The target is an HPt domain-containing protein from the Bacteroidota/Chlorobiota group, and the sequence used here may represent just one domain of it. HPt domains are small helical bundles that typically relay phosphoryl groups in two-component signalling.

Target sequence: MKTPYNYKFINTEYLYGVSENNDFLKKIFSLFKEQVQTLKKELPEFLNTKNYEDLAELIHKAKSSISIFGMTEQAESLKLLEKDIRNSLNPETYKDRIFDFISDCENAVSEIKILENTLS

The binder is a nanobody (VHH) of 126 residues.

Starting sequence: QVQLVESGGGLVQAGGSLRLSCAVSGRGSSDYDLGWFRQAPGKEREFVAGILYAFGLSYVADSAKGRFTISRDNAKNSVYLQMDSLKPEDTALYYCAARHSGYPLSEKGVKEVDYWGQGTQVTVSS

Backbone model:
Amino acid sequence: MKTPYNYKFINTEYLYGVSENNDFLKKIFSLFKEQVQTLKKELPEFLNTKNYEDLAELIHKAKSSISIFGMTEQAESLKLLEKDIRNSLNPETYKDRIFDFISDCENAVSEIKILENTLS
Amino acid sequence: QVQLVESGGGLVQAGGSLRLSCAVSGRGSSDYDLGWFRQAPGKEREFVAGILYAFGLSYVADSAKGRFTISRDNAKNSVYLQMDSLKPEDTALYYCAARHSGYPLSEKGVKEVDYWGQGTQVTVSS
């Protein structure tokens, strides 16, 4: 395996802790790409409709997924956002925080595609 | 606080099958990665199988590959280990394990299990 690309958004340490099997890794990458598409659609939808219960639950689930990819700064941001949403605090901040997170996920997917090209 | 209660262990002949169950309860228990470890007498506890919370994806240790299947029933909040083609070397105390989601249970990763069950004995006779 080549020396890893210097990733800005993902960290492969936790991922390789699960498995170094290429087929398993590609399956995780595919599942994460699908999840990012869901997040891009549903996070704005729940926000715009003020469905804060479903918004908080989706954020909670996303936090676990991005942690597999070592996105610790984003995971901490989601933890704080989830707490604010569940406590009805700072609602004027939710939109920017959610779209910043979505942007980070899109960048993570781009890095995953680079990583995926190193497998075989 | 998460609680794990295993059941389904017993005595079985080599080549036979057993299904272990782990009832999971407690606040936030659906958020945990779940899995199974085992410990034979005089040996270290070793990873057997896990399910990632994030993706619901199952994975098994090399020693169990092709023989053991892990599954989760969200309605019953339970995790199962189906053990087929059992061998005498599978004899061990089997533990259900939970770790906070986002840091999966693994033979290669850091072994920071947050909660253990009491264990259920599996004995495979030749």

The site lies on the target's helices, where the hydrophobic residues L15, V18, F24, I28, L31, F32, I68 and F69 are accompanied by Y14, G17 and the polar residues K27, Q35, H60, K61, S64, S65 and S67. Both chains are numbered sequentially, so nanobody positions do not follow an antibody numbering scheme. All structures and binding outcomes below are predictions from a computer model, and none has been measured in an assay.

In the starting design, D31 in the binder's CDR1 hydrogen-bonds to target H60. In CDR2, Y53 and A54 rest against target S64, with A54 also reaching S65, while F55, L57 and Y59 cover a largely hydrophobic surface. In CDR3, S101 hydrogen-bonds to target S64, and Y103, P104 and S106 lie against target Y14, V18 and G17, respectively. Each new design is made from, and compared with, the best one so far, which we call the working design.

## Design 1: F55->H

If we introduce F55->H, the model predicts looser binding. The binder's F55 lies against target L31, F32, S65 and I68. Histidine keeps the contact with S65, hydrogen-bonds to its backbone and touches I28, but gives up L31, F32 and I68. The new hydrogen bond apparently cannot compensate for putting a smaller, more polar ring into hydrophobic surroundings. We keep F55.

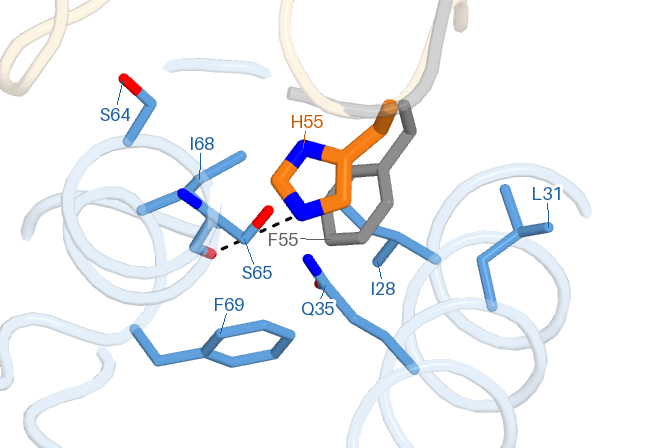
F55->H with target I28, L31, Q35, S64, S65, I68 and F69, showing the old side chain in gray, the new one in orange and the target's residues in blue. The close-ups each come from a single predicted structure, whose polar contacts are dashed; the description keeps to bonds found in a majority of the models.

## Design 2: S101->A

According to the structural model, S101->A leaves binding about the same. Removing the hydroxyl from this CDR3 serine eliminates its hydrogen bond to target S64, which alanine only grazes. Elsewhere, binder F55 gains a contact with target Q35. The hydrogen bond seems to be worth little, perhaps because water can satisfy both serines just as well. With no clear gain, the mutation is not carried forward.

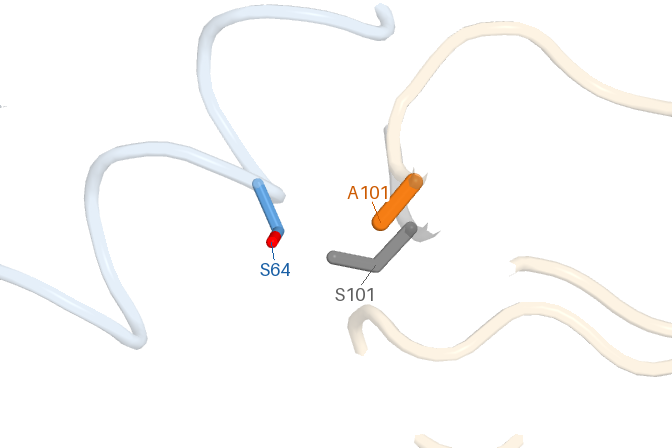
S101->A beside target S64.

## Design 3: K108->G

Next to the working design, the K108->G variant is predicted to bind less well. Neither lysine nor glycine makes a lasting contact with the target from this CDR3 position, so the contacts do not explain the loss. Glycine may make the loop more flexible and so harder to hold in its binding shape. K108 stays.

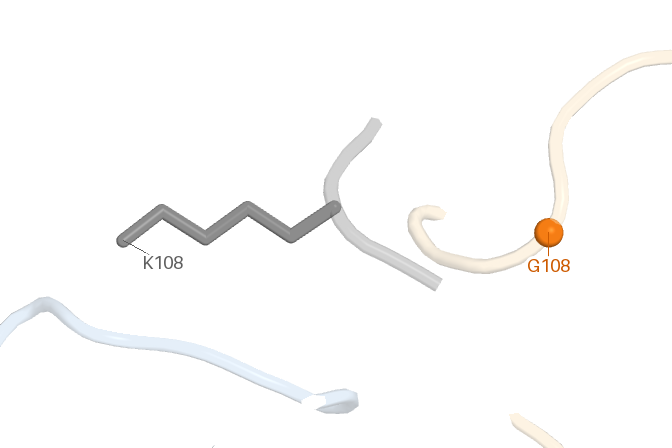
K108->G with the old binder laid onto the new pose, where no target residue is close enough to be drawn.

## Design 4: Y103->N

With Y103->N, we expect binding to hold steady. The binder's tyrosine packs against target Y14, whereas the much smaller asparagine forms a hydrogen bond to it. A tyrosine offers both a ring and a hydroxyl, so target Y14 can plausibly accept either kind of partner. The working design is unchanged.

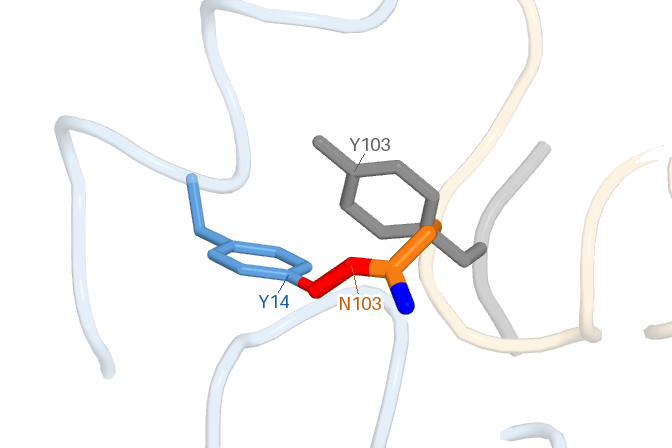
Y103->N beside target Y14.

## Design 5: K108->M

In the structural model, K108->M sharply decreases binding. The original lysine has no persistent target contact, yet with methionine the model cannot place the binder confidently. Methionine is nearly as long as lysine but uncharged, which suggests that length alone is not enough here. The contacts offer no explanation, and we reject the mutation.

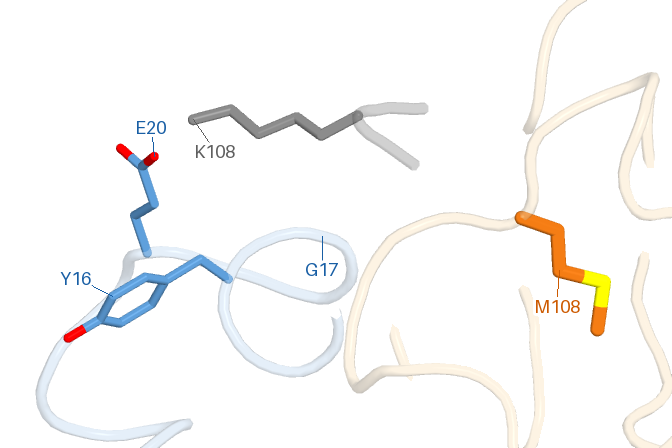
K108->M near target Y16, G17 and E20, with the variant laid onto the earlier design's pose.

## Design 6: Y103->R

The Y103->R variant is predicted to bind about as well as the working design. Arginine packs against target Y14, just as tyrosine does. Its long chain and flat guanidinium group are well suited to lying against an aromatic ring, which may be why the exchange costs so little. We retain Y103.

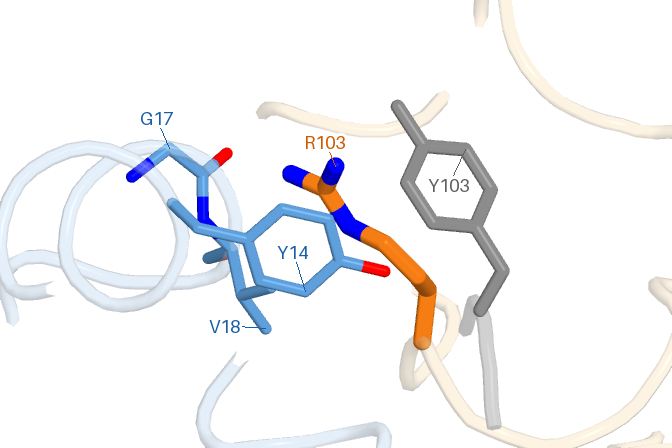
Y103->R with target Y14, G17 and V18.

## Design 7: F55->S

If we introduce F55->S, predicted binding becomes far looser. The ring that lay against target L31, F32, S65 and I68 is gone, and no reliable binding pose emerges. Serine is polar and much too short to fill the same space. Together with the milder loss from histidine, this points to a need for hydrophobic bulk at binder position 55, and phenylalanine remains in place.

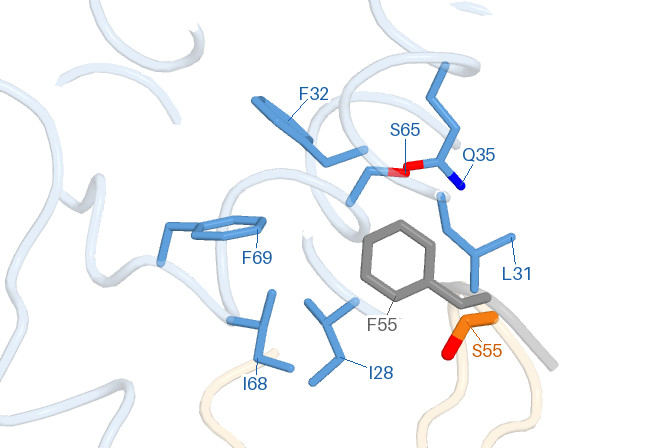
F55->S with target I28, L31, F32, Q35, S65, I68 and F69.

## Design 8: Y59->T + Y103->F

According to the model, Y59->T + Y103->F decreases binding. In CDR2, Y59 spans target V18 and F24, but the shorter threonine reaches only F24. In CDR3, phenylalanine preserves the packing of Y103 against target Y14. Since position 103 has tolerated more drastic changes, the lost reach at position 59 is the likelier cause, although this pair cannot establish it. Neither mutation is kept.

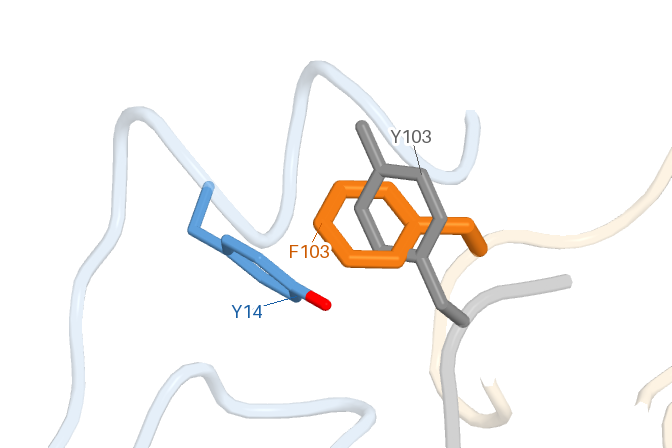
Y103->F beside target Y14.

## Design 9: K108->E

Compared with the working design, the K108->E variant is expected to bind about equally well. Like lysine, glutamate makes no stable contact with the target. Because the charge can be reversed, a specific attraction to the target is unlikely to explain the losses with glycine and methionine. A long, water-loving side chain may instead help the loop keep its shape. We continue with K108.

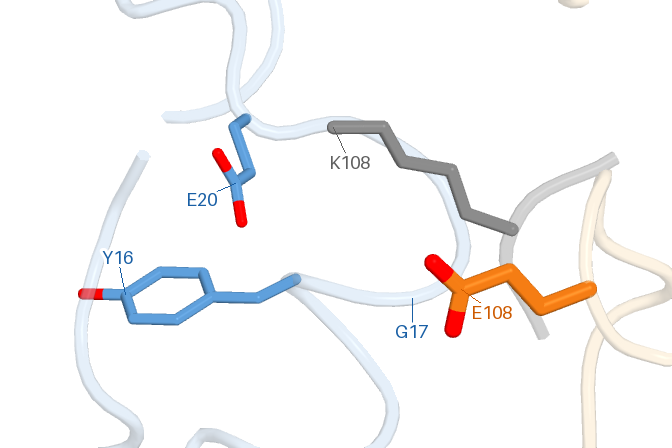
K108->E near target Y16, G17 and E20.

## Design 10: L52->P

Introducing L52->P gives much looser predicted binding. This CDR2 leucine only brushes target I28, but the proline variant has no dependable pose. So light a contact is unlikely to account for the loss. Proline restricts the backbone and removes an amide hydrogen, so it may distort the loop that presents binder F55 and L57. The mutation is discarded.

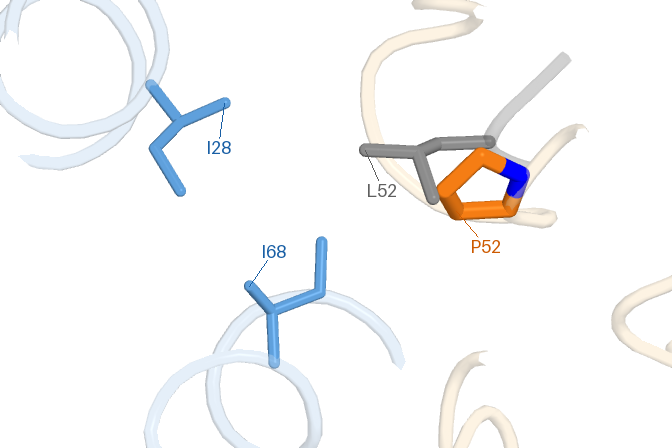
L52->P with target I28 and I68.

## Design 11: G56->D

The structural model indicates that G56->D increases binding. Neither glycine nor aspartate holds a steady contact with the target at this CDR2 position. The visible change is at binder Y53, which now packs against target K61 and forms a backbone hydrogen bond to it. Aspartate may favor a suitable loop shape, or its negative charge may be drawn toward K61 from a distance, but both explanations are inferences. This variant becomes the working design.

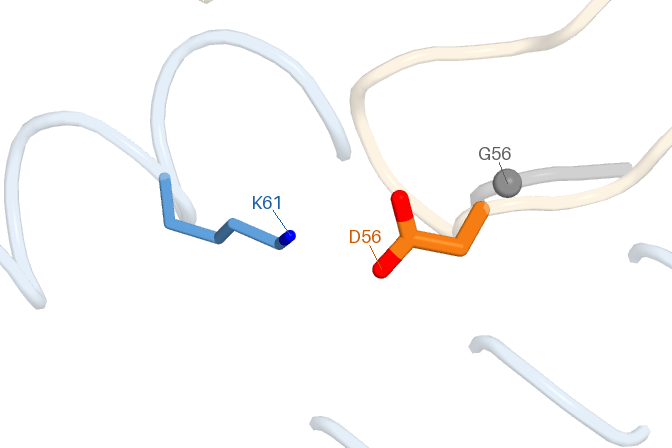
G56->D with target K61.

## Design 12: L52->G + K108->R

Next to the working design, the L52->G + K108->R variant is predicted to bind far worse. In the design carrying D56, binder L52 packs against target I68, and K108 lightly touches target G17 and E20. With both mutations, the model finds no convincing pose. Glycine removes a hydrophobic side chain and may loosen CDR2, whereas arginine is a conservative replacement. However, both positions have proved sensitive, so we cannot assign the loss to either, and both mutations are dropped.

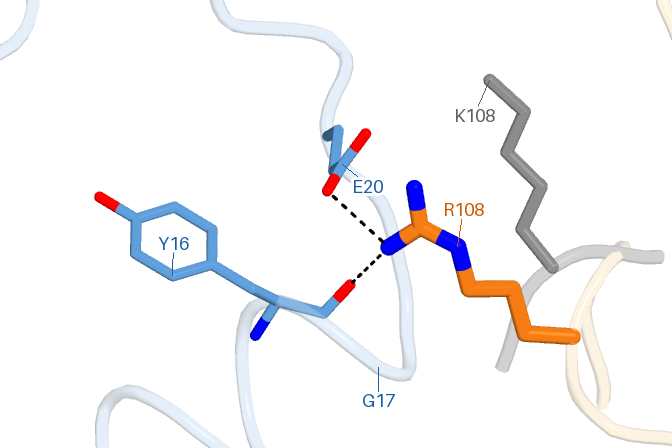
K108->R near target Y16, G17 and E20.

## Design 13: D56->G + P104->R

If we introduce D56->G + P104->R, we expect looser binding. Binder P104 packs against target V18 and I68, while arginine retains only V18, and binder A54 picks up I68. Position 56 still has no steady contact, but Y53 loses the packing and hydrogen bond with target K61 that arrived with D56. Undoing the earlier gain could explain the result, as could placing a charge on a hydrophobic patch. We keep D56 and P104.

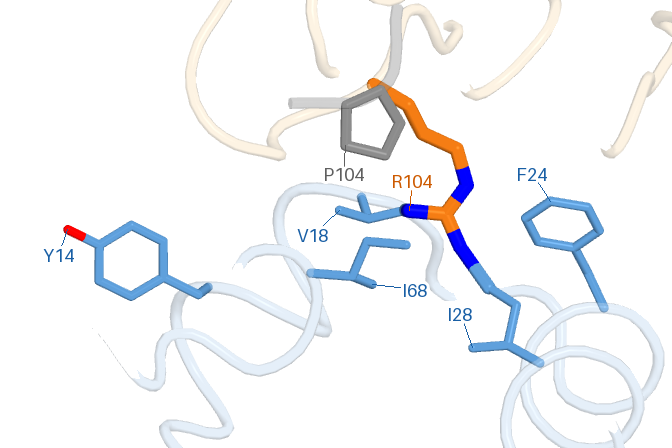
P104->R with target Y14, V18, F24, I28 and I68.

## Design 14: P104->I

According to the structural model, P104->I increases binding. Where proline touches target V18 and I68, isoleucine packs against V18 and F24 and makes a backbone hydrogen bond to target Y14. Its branched hydrocarbon suits this patch, and replacing proline also frees a backbone amide, so both features may contribute.

CDR2 adjusts as well: binder L52 gains contact with target I28, and the backbone of A54 hydrogen-bonds to target Q35. Binder Y53 loses its hydrogen bond to K61 and its packing on S64, so those contacts appear dispensable. The working design now carries D56 and I104.

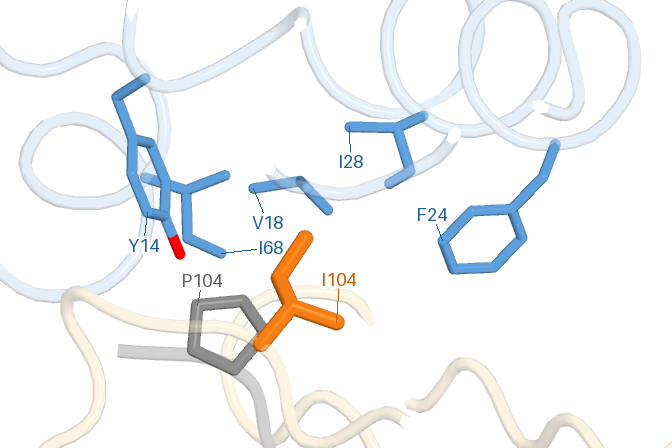
P104->I with target Y14, V18, F24, I28 and I68.

## Design 15: L52->I + L57->Y

Relative to the working design, the L52->I + L57->Y variant is predicted to bind better. Binder L57 lies against target F24, K27 and L31, and tyrosine keeps these contacts while adding I28. At position 52, leucine's packing against target I28 and I68 gives way to isoleucine's light contact with F24, I28 and I68. Binder F55, meanwhile, gains target Q35 and loses I68.

A broad ring plausibly covers these hydrophobic residues and the hydrocarbon stem of K27 better than leucine does. Neither mutation is tested alone, however, so the credit belongs to the pair, and both enter the working design.

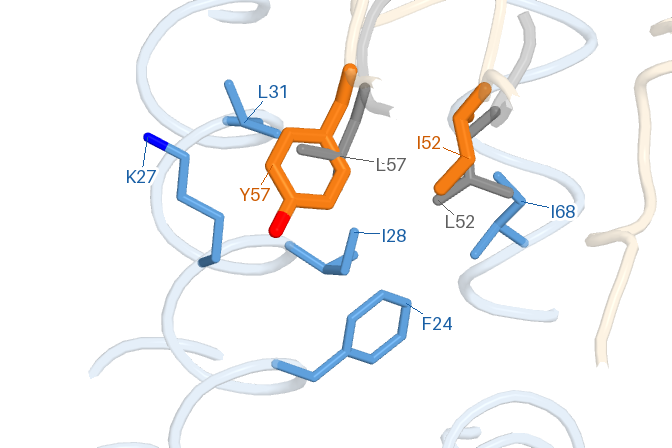
L52->I + L57->Y with target F24, K27, I28, L31 and I68.

## Design 16: S106->R

With S106->R, modelled binding stays about level. The CDR3 serine just reaches target V18, whereas arginine packs against it, and binder I104 gains contact with target F24. The added packing may be offset by the cost of immobilizing a long, flexible side chain. We keep S106.

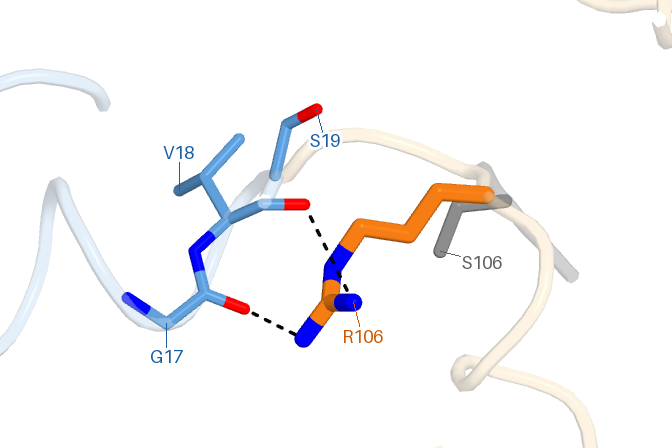
S106->R with target G17, V18 and S19.

## Design 17: Y103->R

The model predicts that Y103->R leaves binding essentially unaffected in the current working design. Arginine again takes over tyrosine's packing against target Y14. Position 103 thus seems to remain tolerant even with isoleucine next door, and Y103 is retained.

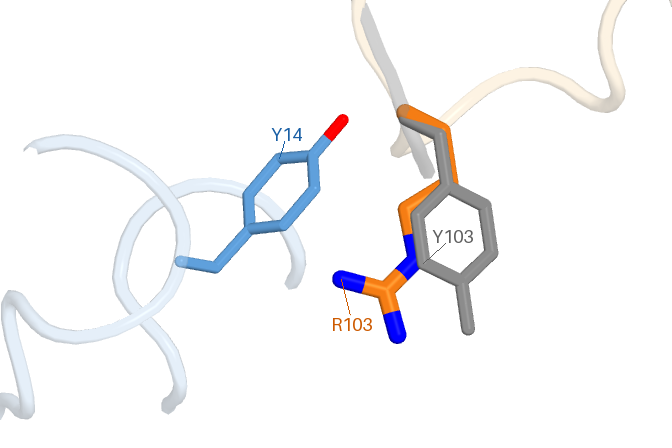
Y103->R beside target Y14.

## What the target wants from a binder

The best design overall is design 15, which carries L52->I + G56->D + L57->Y + P104->I. It is predicted to bind far better than the starting design, and the model is confident in its interface.

Final sequence: QVQLVESGGGLVQAGGSLRLSCAVSGRGSSDYDLGWFRQAPGKEREFVAGIIYAFDYSYVADSAKGRFTISRDNAKNSVYLQMDSLKPEDTALYYCAARHSGYILSEKGVKEVDYWGQGTQVTVSS

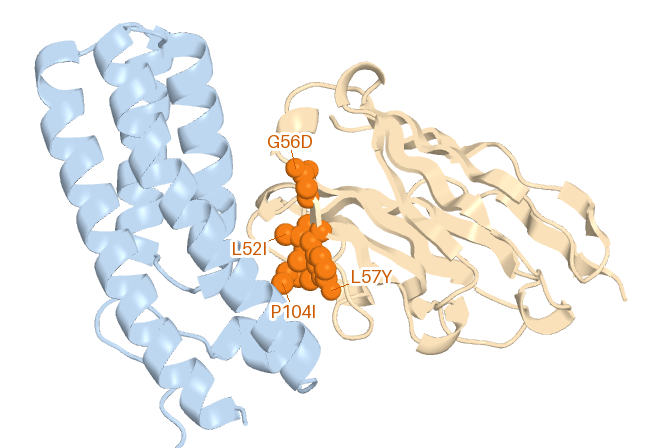
The final complex, with the target in pale blue, the binder in pale orange and the side chains that differ from the start as orange spheres.

The predictions favor a hydrophobic interface led by aromatic residues in CDR2. Binder F55 rests against target L31, F32, Q35 and S65, and this position appears to need a large nonpolar ring. Y57 covers target F24, K27, I28 and L31, with Y59 also on F24. From CDR3, the branched aliphatic I104 packs against target V18 and I68 while its backbone hydrogen-bonds to Y14. Further hydrogen bonds join binder D31 to target H60, the backbone of binder A54 to target Q35, and binder K108 to the backbone of target G17.

Around this core, the model favors an aliphatic residue at binder position 52, aspartate over glycine at 56, and lysine or glutamate at 108, although these positions make little direct contact. Positions 101, 103 and 106 tolerate the single substitutions tried, with no predicted gain.

The predictions argue against smaller polar residues at 55, proline at 52, and glycine or methionine at 108. Glycine at 52, threonine at 59 and arginine at 104 or 108 also warrant caution, though each appears only in a pair of mutations predicted to weaken binding.